Designing a minibinder against the regulator HpaR

The target is HpaR, the homoprotocatechuate degradation operon regulator from Betaproteobacteria: MKHRIAYRNLPQLFLKARERLMSHFRPILNHFGVTEQQWRILRLLDEYGQLEPRELCDMCQILSSSMAGVLARMEEVGLICRNRVADDRRRILVQLAPSGDQLIREIAPLIDLQYLHIEQAFGKPVIDDLLNAFEGFIAAEPDVVLHVALSTRPAAFSASKGDQNKQEAGNQAQSASGRKASRK

The starting design is a helical minibinder of 70 residues: SEAERLAEAFVEKNAGASEEEYERAHDAYLEIARELVEKSGGGGPLERQALAIPSFLYYLRRLIRRKFRR

The site is a helical surface of the target. Its hydrophobic middle, made of P109, L110, L113 and L116, is bordered by D46, E47, D101, R105, D112, H117, E119 and K124. The binder meets it mainly with helices 2 and 3. All structures and outcomes here are model predictions, and none has been checked by experiment. Each step mutates the current lead, the best design so far, and is judged against it. Mutated positions always belong to the binder.

1. We begin with I32→E in helix 2 and Y59→E in helix 3. I32 has no stable contact with the target, while Y59 lies against target R105. The outcome is a large predicted loss, and the starting design remains the lead. No reliable complex emerges. A glutamate beside an arginine is chemically reasonable, so the contacts offer no explanation.

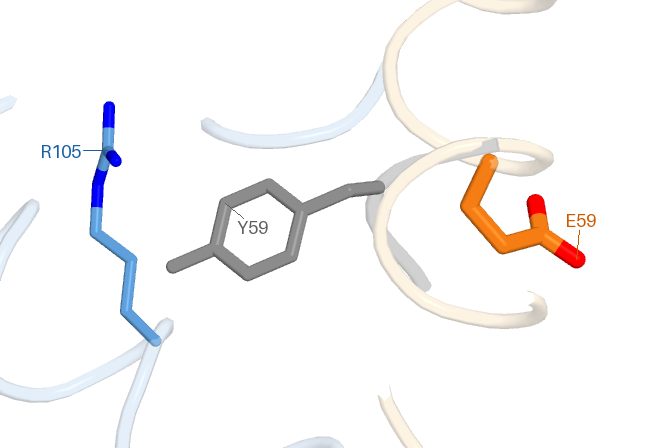
Y59→E near target R105, overlaid on the earlier pose, with the old side chain gray, the new one orange and the target blue. Each close-up shows one of several predicted models, with close polar atoms joined by dashes; a bond that most other predictions lack is treated as absent in the text.

2. Next come E47→D and L51→Y, both in helix 3. Binder E47 touches target L113 and hydrogen-bonds to H117, and L51 nestles against target P109, L110 and L113. Predicted affinity is lower, so the pair is dropped. D47 makes no lasting contact, and Y51 keeps P109 and L110 but loses L113. Aspartate is probably too short to reach the histidine, and a flat ring may fit this patch less well than leucine.

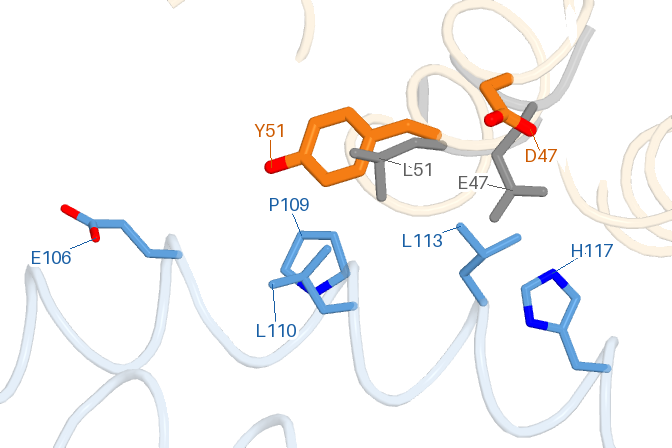
L51→Y and E47→D with target P109, L110, L113 and H117.

3. This step combines E38→R in helix 2 with Y59→E. E38 only grazes target Q120, and Y59 rests on target R105. The variant is predicted to bind more tightly and becomes the current lead, carrying both mutations forward. R38 still just grazes Q120, whereas E59 forms a salt bridge with R105. That charge pair is a plausible source of the gain, though R38 may contribute. Evidently E59 alone does not account for step 1.

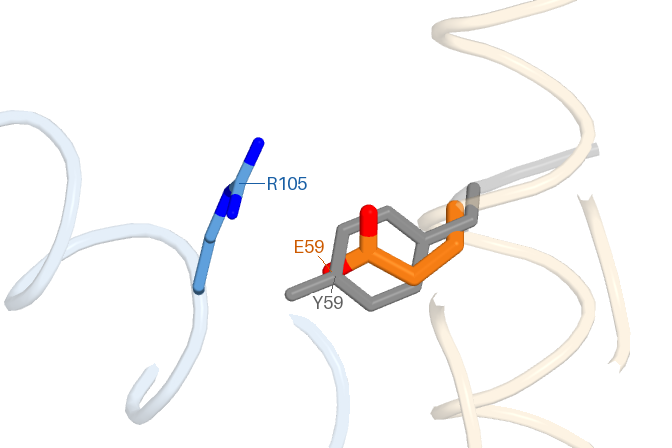
Y59→E beside target R105.

4. The mutations are E4→R in helix 1, V37→L in helix 2 and E59→D. E4 and E59 both form salt bridges with target R105, and V37 sits against target L116 and H117. Predicted binding is reduced, and the lead stands. L37 adds target L113 and D59 keeps its bridge, but R4 puts a positive charge near R105. Binder R65 also loses a salt bridge that the lead makes with target E47. Repulsion at R105 may outweigh the added packing.

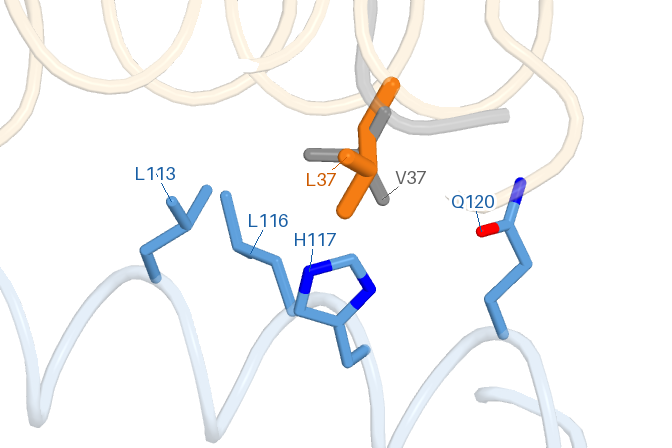
V37→L with target L113, L116, H117 and Q120.

5. Consider A33→W in helix 2 with Y58→R. A33 brushes target L116. Y58 hydrogen-bonds to target D46 and packs against D46, I104, R105 and A108. This variant is expected to be a much weaker binder and is set aside. It has no dependable pose. Arginine would replace a well-seated ring with a positive charge beside R105, and tryptophan may be too large for the alanine's space.

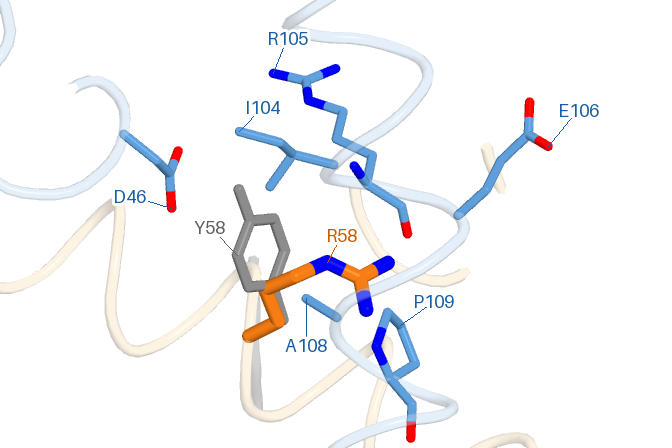
Y58→R overlaid on the earlier pose, with target D46, I104, R105 and A108.

6. Here we have V37→S, R38→Q and E59→W. In the lead, V37 contacts target L116 and H117, R38 skims Q120, and E59 pairs with R105. Predicted affinity falls sharply, so none is kept. S37 touches L116 and hydrogen-bonds to H117, Q38 packs against Q120, and W59 lies on R105. However, the salt bridge at 59 is gone, as are those from binder E4 to target R105 and from binder R62 to target D46. The new contacts seem a poor trade for these charge pairs.

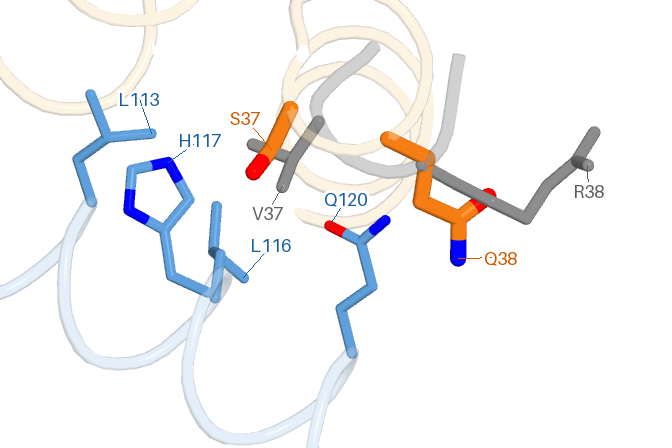
V37→S and R38→Q with target L116, H117 and Q120.

7. Now take R38→G, Y58→W and R61→F. R38 is at the fringe of target Q120, Y58 sits among target D46, I104, R105 and A108, and R61 forms a salt bridge with target D112. A large loss is predicted, and the lead is retained. The model cannot place this binder with confidence. Tryptophan lacks the tyrosine hydroxyl, phenylalanine cannot pair with aspartate, and glycine tends to destabilize helices, so any of them could be responsible.

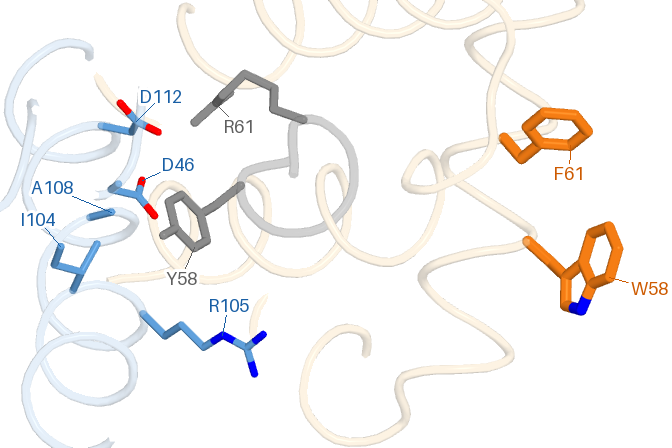
Y58→W and R61→F overlaid on the earlier pose, with target D46, R105, A108 and D112.

8. V37→F, L51→F and S55→I all face the hydrophobic middle. V37 meets target L116 and H117, L51 meets P109, L110 and L113, and S55 meets P109. The variant is predicted to bind far more weakly and is discarded. No convincing pose is found. Enlarging three side chains at once probably crowds a surface where the helices already lie close.

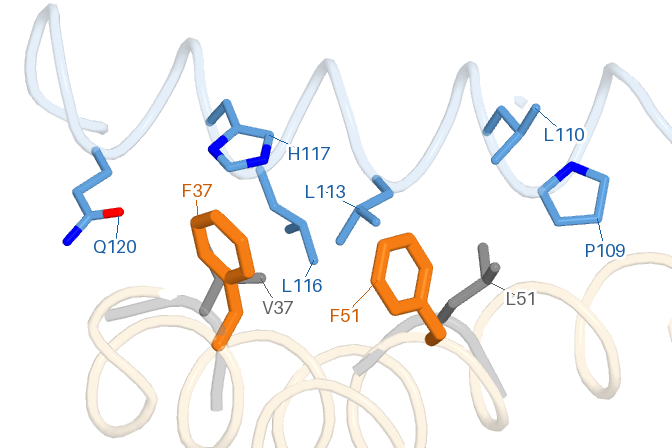
V37→F and L51→F with target P109, L110, L113, L116 and H117.

9. Y22→L and I32→E alter two helix 2 residues that have no persistent contact with the target. Predicted binding is essentially unchanged, and the lead stays. Neither new side chain engages the target, which fits the neutral result. E32 is tolerated here even alongside E59, so the loss in step 1 remains unexplained.

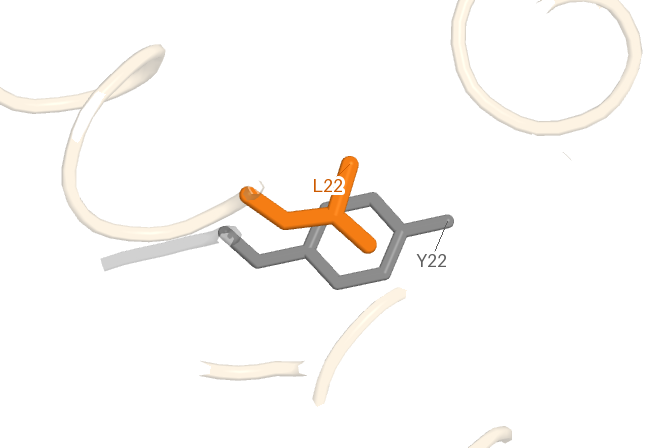
Y22→L, with no target residue near enough to draw.

10. This step makes E47→R, S55→I and R65→Y along helix 3. In the current lead, binder E47 only lightly touches target L113 and H117, S55 contacts target P109, and R65 forms a salt bridge with target E47. The result is a predicted loss, and the mutations are dropped. R47 finds no steady partner, I55 stays on P109, and Y65 scarcely reaches target E47. Contacts thin out at both ends of the helix, and the larger residue at 55 apparently does not compensate.

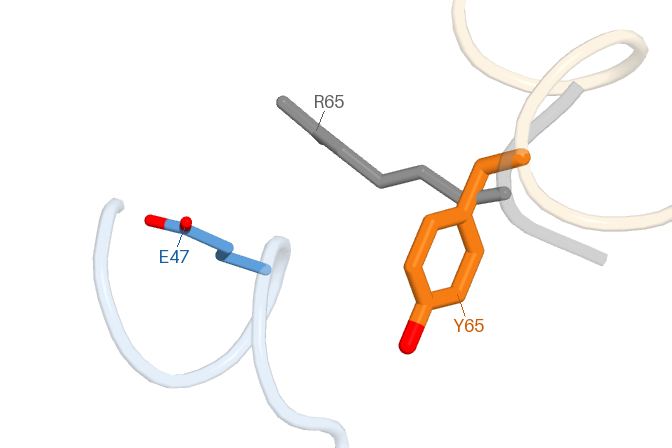
R65→Y beside target E47.

11. L51→E and P54→K come next. L51 covers target P109, L110 and L113, and P54 rests on P109. Predicted affinity is much lower, leaving the lead in place. There is no trustworthy pose to inspect. Burying charged groups against proline and leucine would strip them of water with little in return, which is the likely problem.

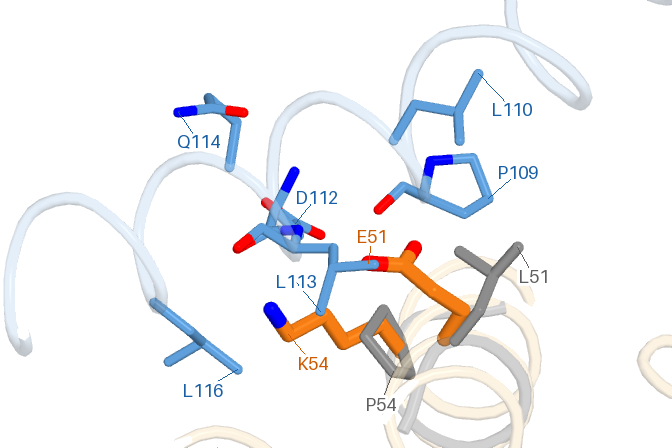
L51→E and P54→K overlaid on the earlier pose, with target P109, L110, D112 and L113.

12. We turn to V37→I and L51→I. V37 lies against target L116 and H117, and L51 against P109, L110 and L113. This design is expected to be a weaker binder and is not kept. I37 gains L113, but I51 loses L110 and only skims P109 and L113. Isoleucine branches closer to the backbone than leucine does, so shape seems to matter at 51 as well as hydrophobicity.

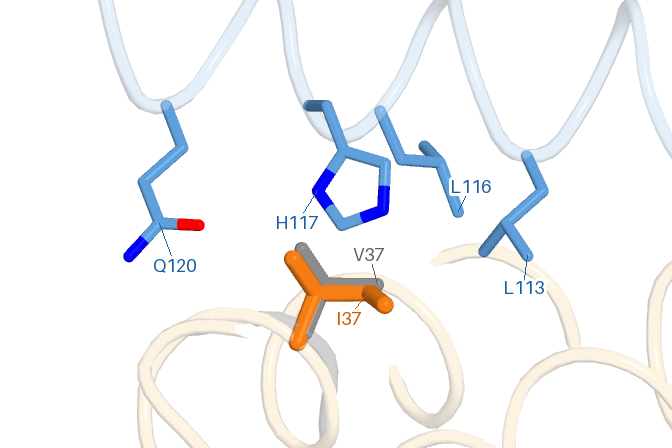
V37→I with target L113, L116, H117 and Q120.

13. The mutations are Y22→L, K39→A and P54→L. Y22 and K39, in helix 2, make no stable target contact, and P54 touches only target P109. Predicted binding is greatly improved, and all three pass into the new lead. L22 and A39 remain out of contact, while L54 spreads across target P109, D112, L113 and L116. Binder R61 gives up its salt bridge with D112. Leucine probably fills space that proline left open and also suits a helix better, although it is not tested alone.

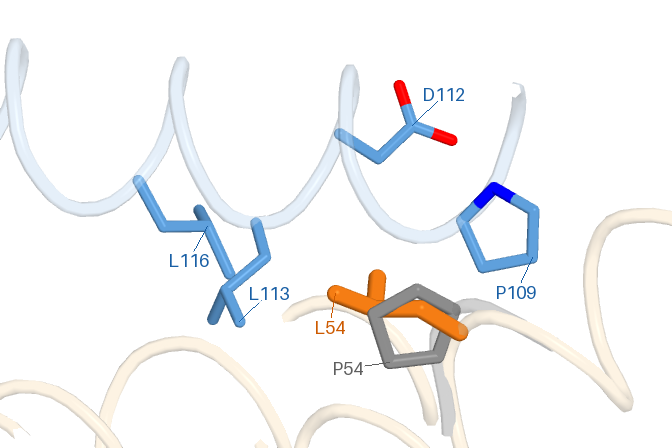
P54→L with target P109, D112, L113 and L116.

14. Next are L54→I and R65→T. L54 contacts target P109, D112, L113 and L116, and R65 pairs with target E47. The prediction is a large loss, so the lead holds. The binder shifts position, neither new residue keeps a steady contact, and binder R34 comes away from target L116. As at 51, isoleucine may be the wrong shape, though the short, uncharged threonine could share the blame.

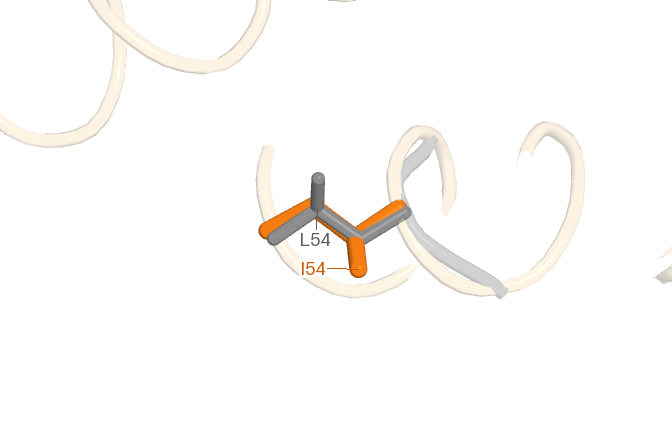
L54→I, with the old binder overlaid on the new pose and no target residue near enough to draw.

15. E4→Q and R65→M replace two charged residues, which form salt bridges with target R105 and target E47 respectively. Predicted affinity is about the same, and the lead is unchanged. Q4 hydrogen-bonds to R105, and M65 makes only slight contact with target E47. These two peripheral bridges appear dispensable, which suggests that position 54 matters more than 65 in step 14.

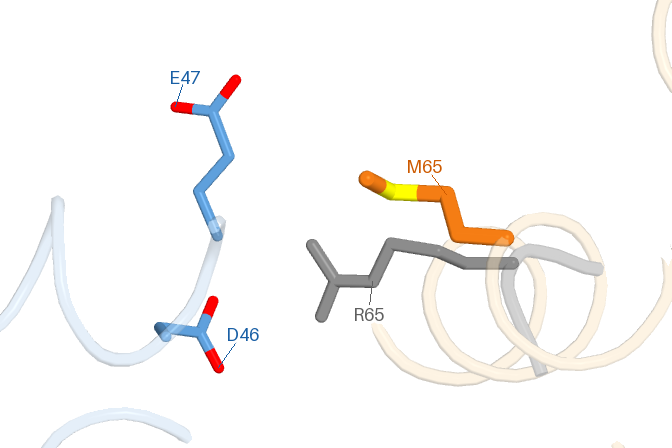
R65→M with target D46 and E47.

16. Now A33→L, E47→R and L54→K are combined. A33 grazes target L116, binder E47 touches target L113 and hydrogen-bonds to H117, and L54 spans P109, D112, L113 and L116. The variant is predicted to bind much more weakly and is dropped. Its placement on the target is uncertain. Lysine might reach D112, but it would bring charge into a largely hydrophobic patch, and the other two mutations may add to the cost.

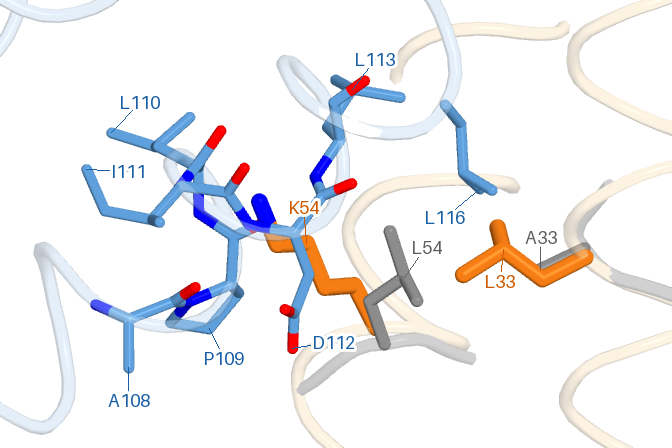
L54→K and A33→L overlaid on the earlier pose, with target P109, D112, L113 and L116.

17. This step pairs E4→Y with Y58→V. E4 bridges to target R105, while Y58 hydrogen-bonds to target D46 and packs against D46, R105 and A108. Predicted binding is strongly reduced, and neither mutation is kept. The complex is not reliably modelled. Valine supplies neither the ring nor the hydroxyl, and since position 4 tolerates glutamine, position 58 is the likelier cause.

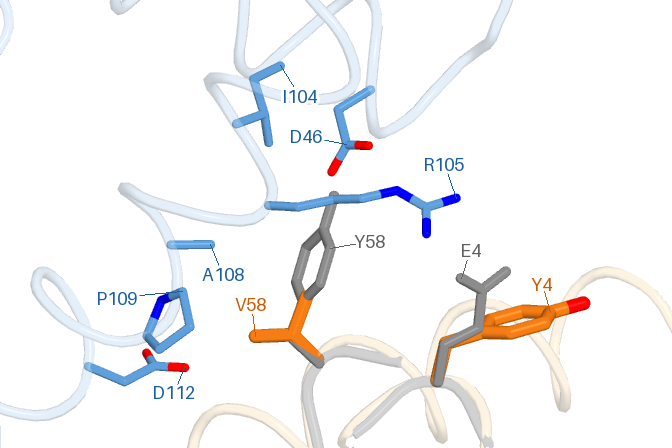
Y58→V and E4→Y overlaid on the earlier pose, with target D46, I104, R105 and A108.

18. A33→G and R34→L change neighbors in helix 2. A33 brushes target L116. R34 lies along target L116, E119 and K124, forming a salt bridge with E119 despite the like charge of K124. A much weaker binder is expected, so the lead remains. G33 still brushes L116, and L34 keeps only L116. Losing the arginine's reach and charge is a plausible cause, and glycine may also loosen the helix.

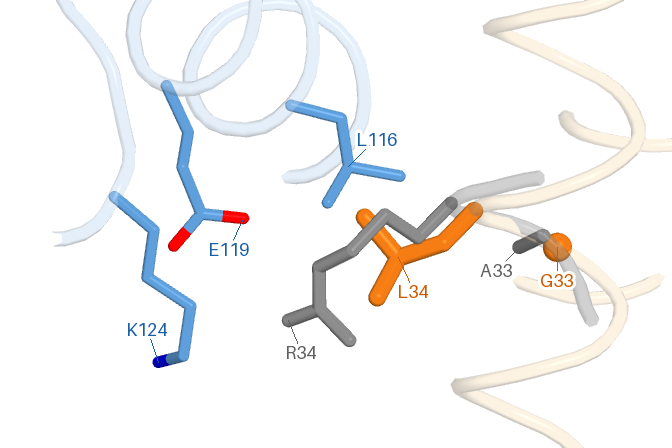
R34→L and A33→G with target L116, E119 and K124.

The best design overall comes from step 13 and carries Y22→L, E38→R, K39→A, P54→L and Y59→E. Its interface is modelled with confidence, and its predicted affinity is far higher than that of the start.

Its sequence is: SEAERLAEAFVEKNAGASEEELERAHDAYLEIARELVRASGGGGPLERQALAILSFLYELRRLIRRKFRR

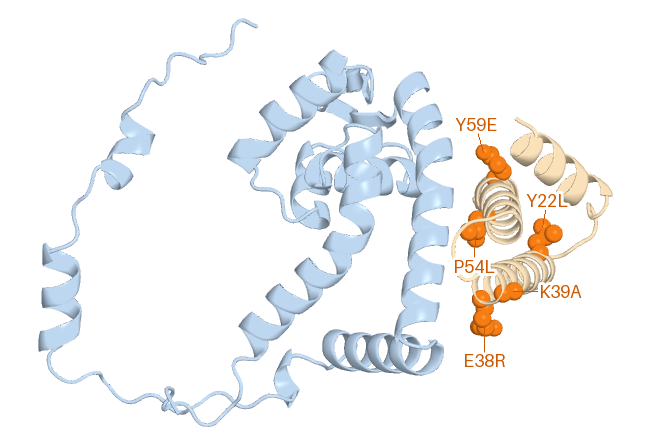
The final complex, with the target pale blue, the binder pale orange and side chains that differ from the start as orange spheres.

The predictions favor a binder that covers target P109, L110, L113 and L116 with closely fitting aliphatic side chains: leucines at 51 and 54, supported by the compact V37 and S55. They also favor tyrosine at 58, offering a ring to target R105 and A108 and a hydrogen bond to D46. Around this core, the preferred design matches the target's polar groups, with binder E59 at R105, R34 at E119, R62 at D46 and D101, and binder E47 at H117. Positions 4 and 65 can accept neutral glutamine and methionine.

The predictions argue against charge or isoleucine at 51 and 54, bulky rings crowded into the hydrophobic middle, further positive charge near target R105, and replacing Y58 or R34. Because every step changes several residues together, these preferences for single positions remain inferences.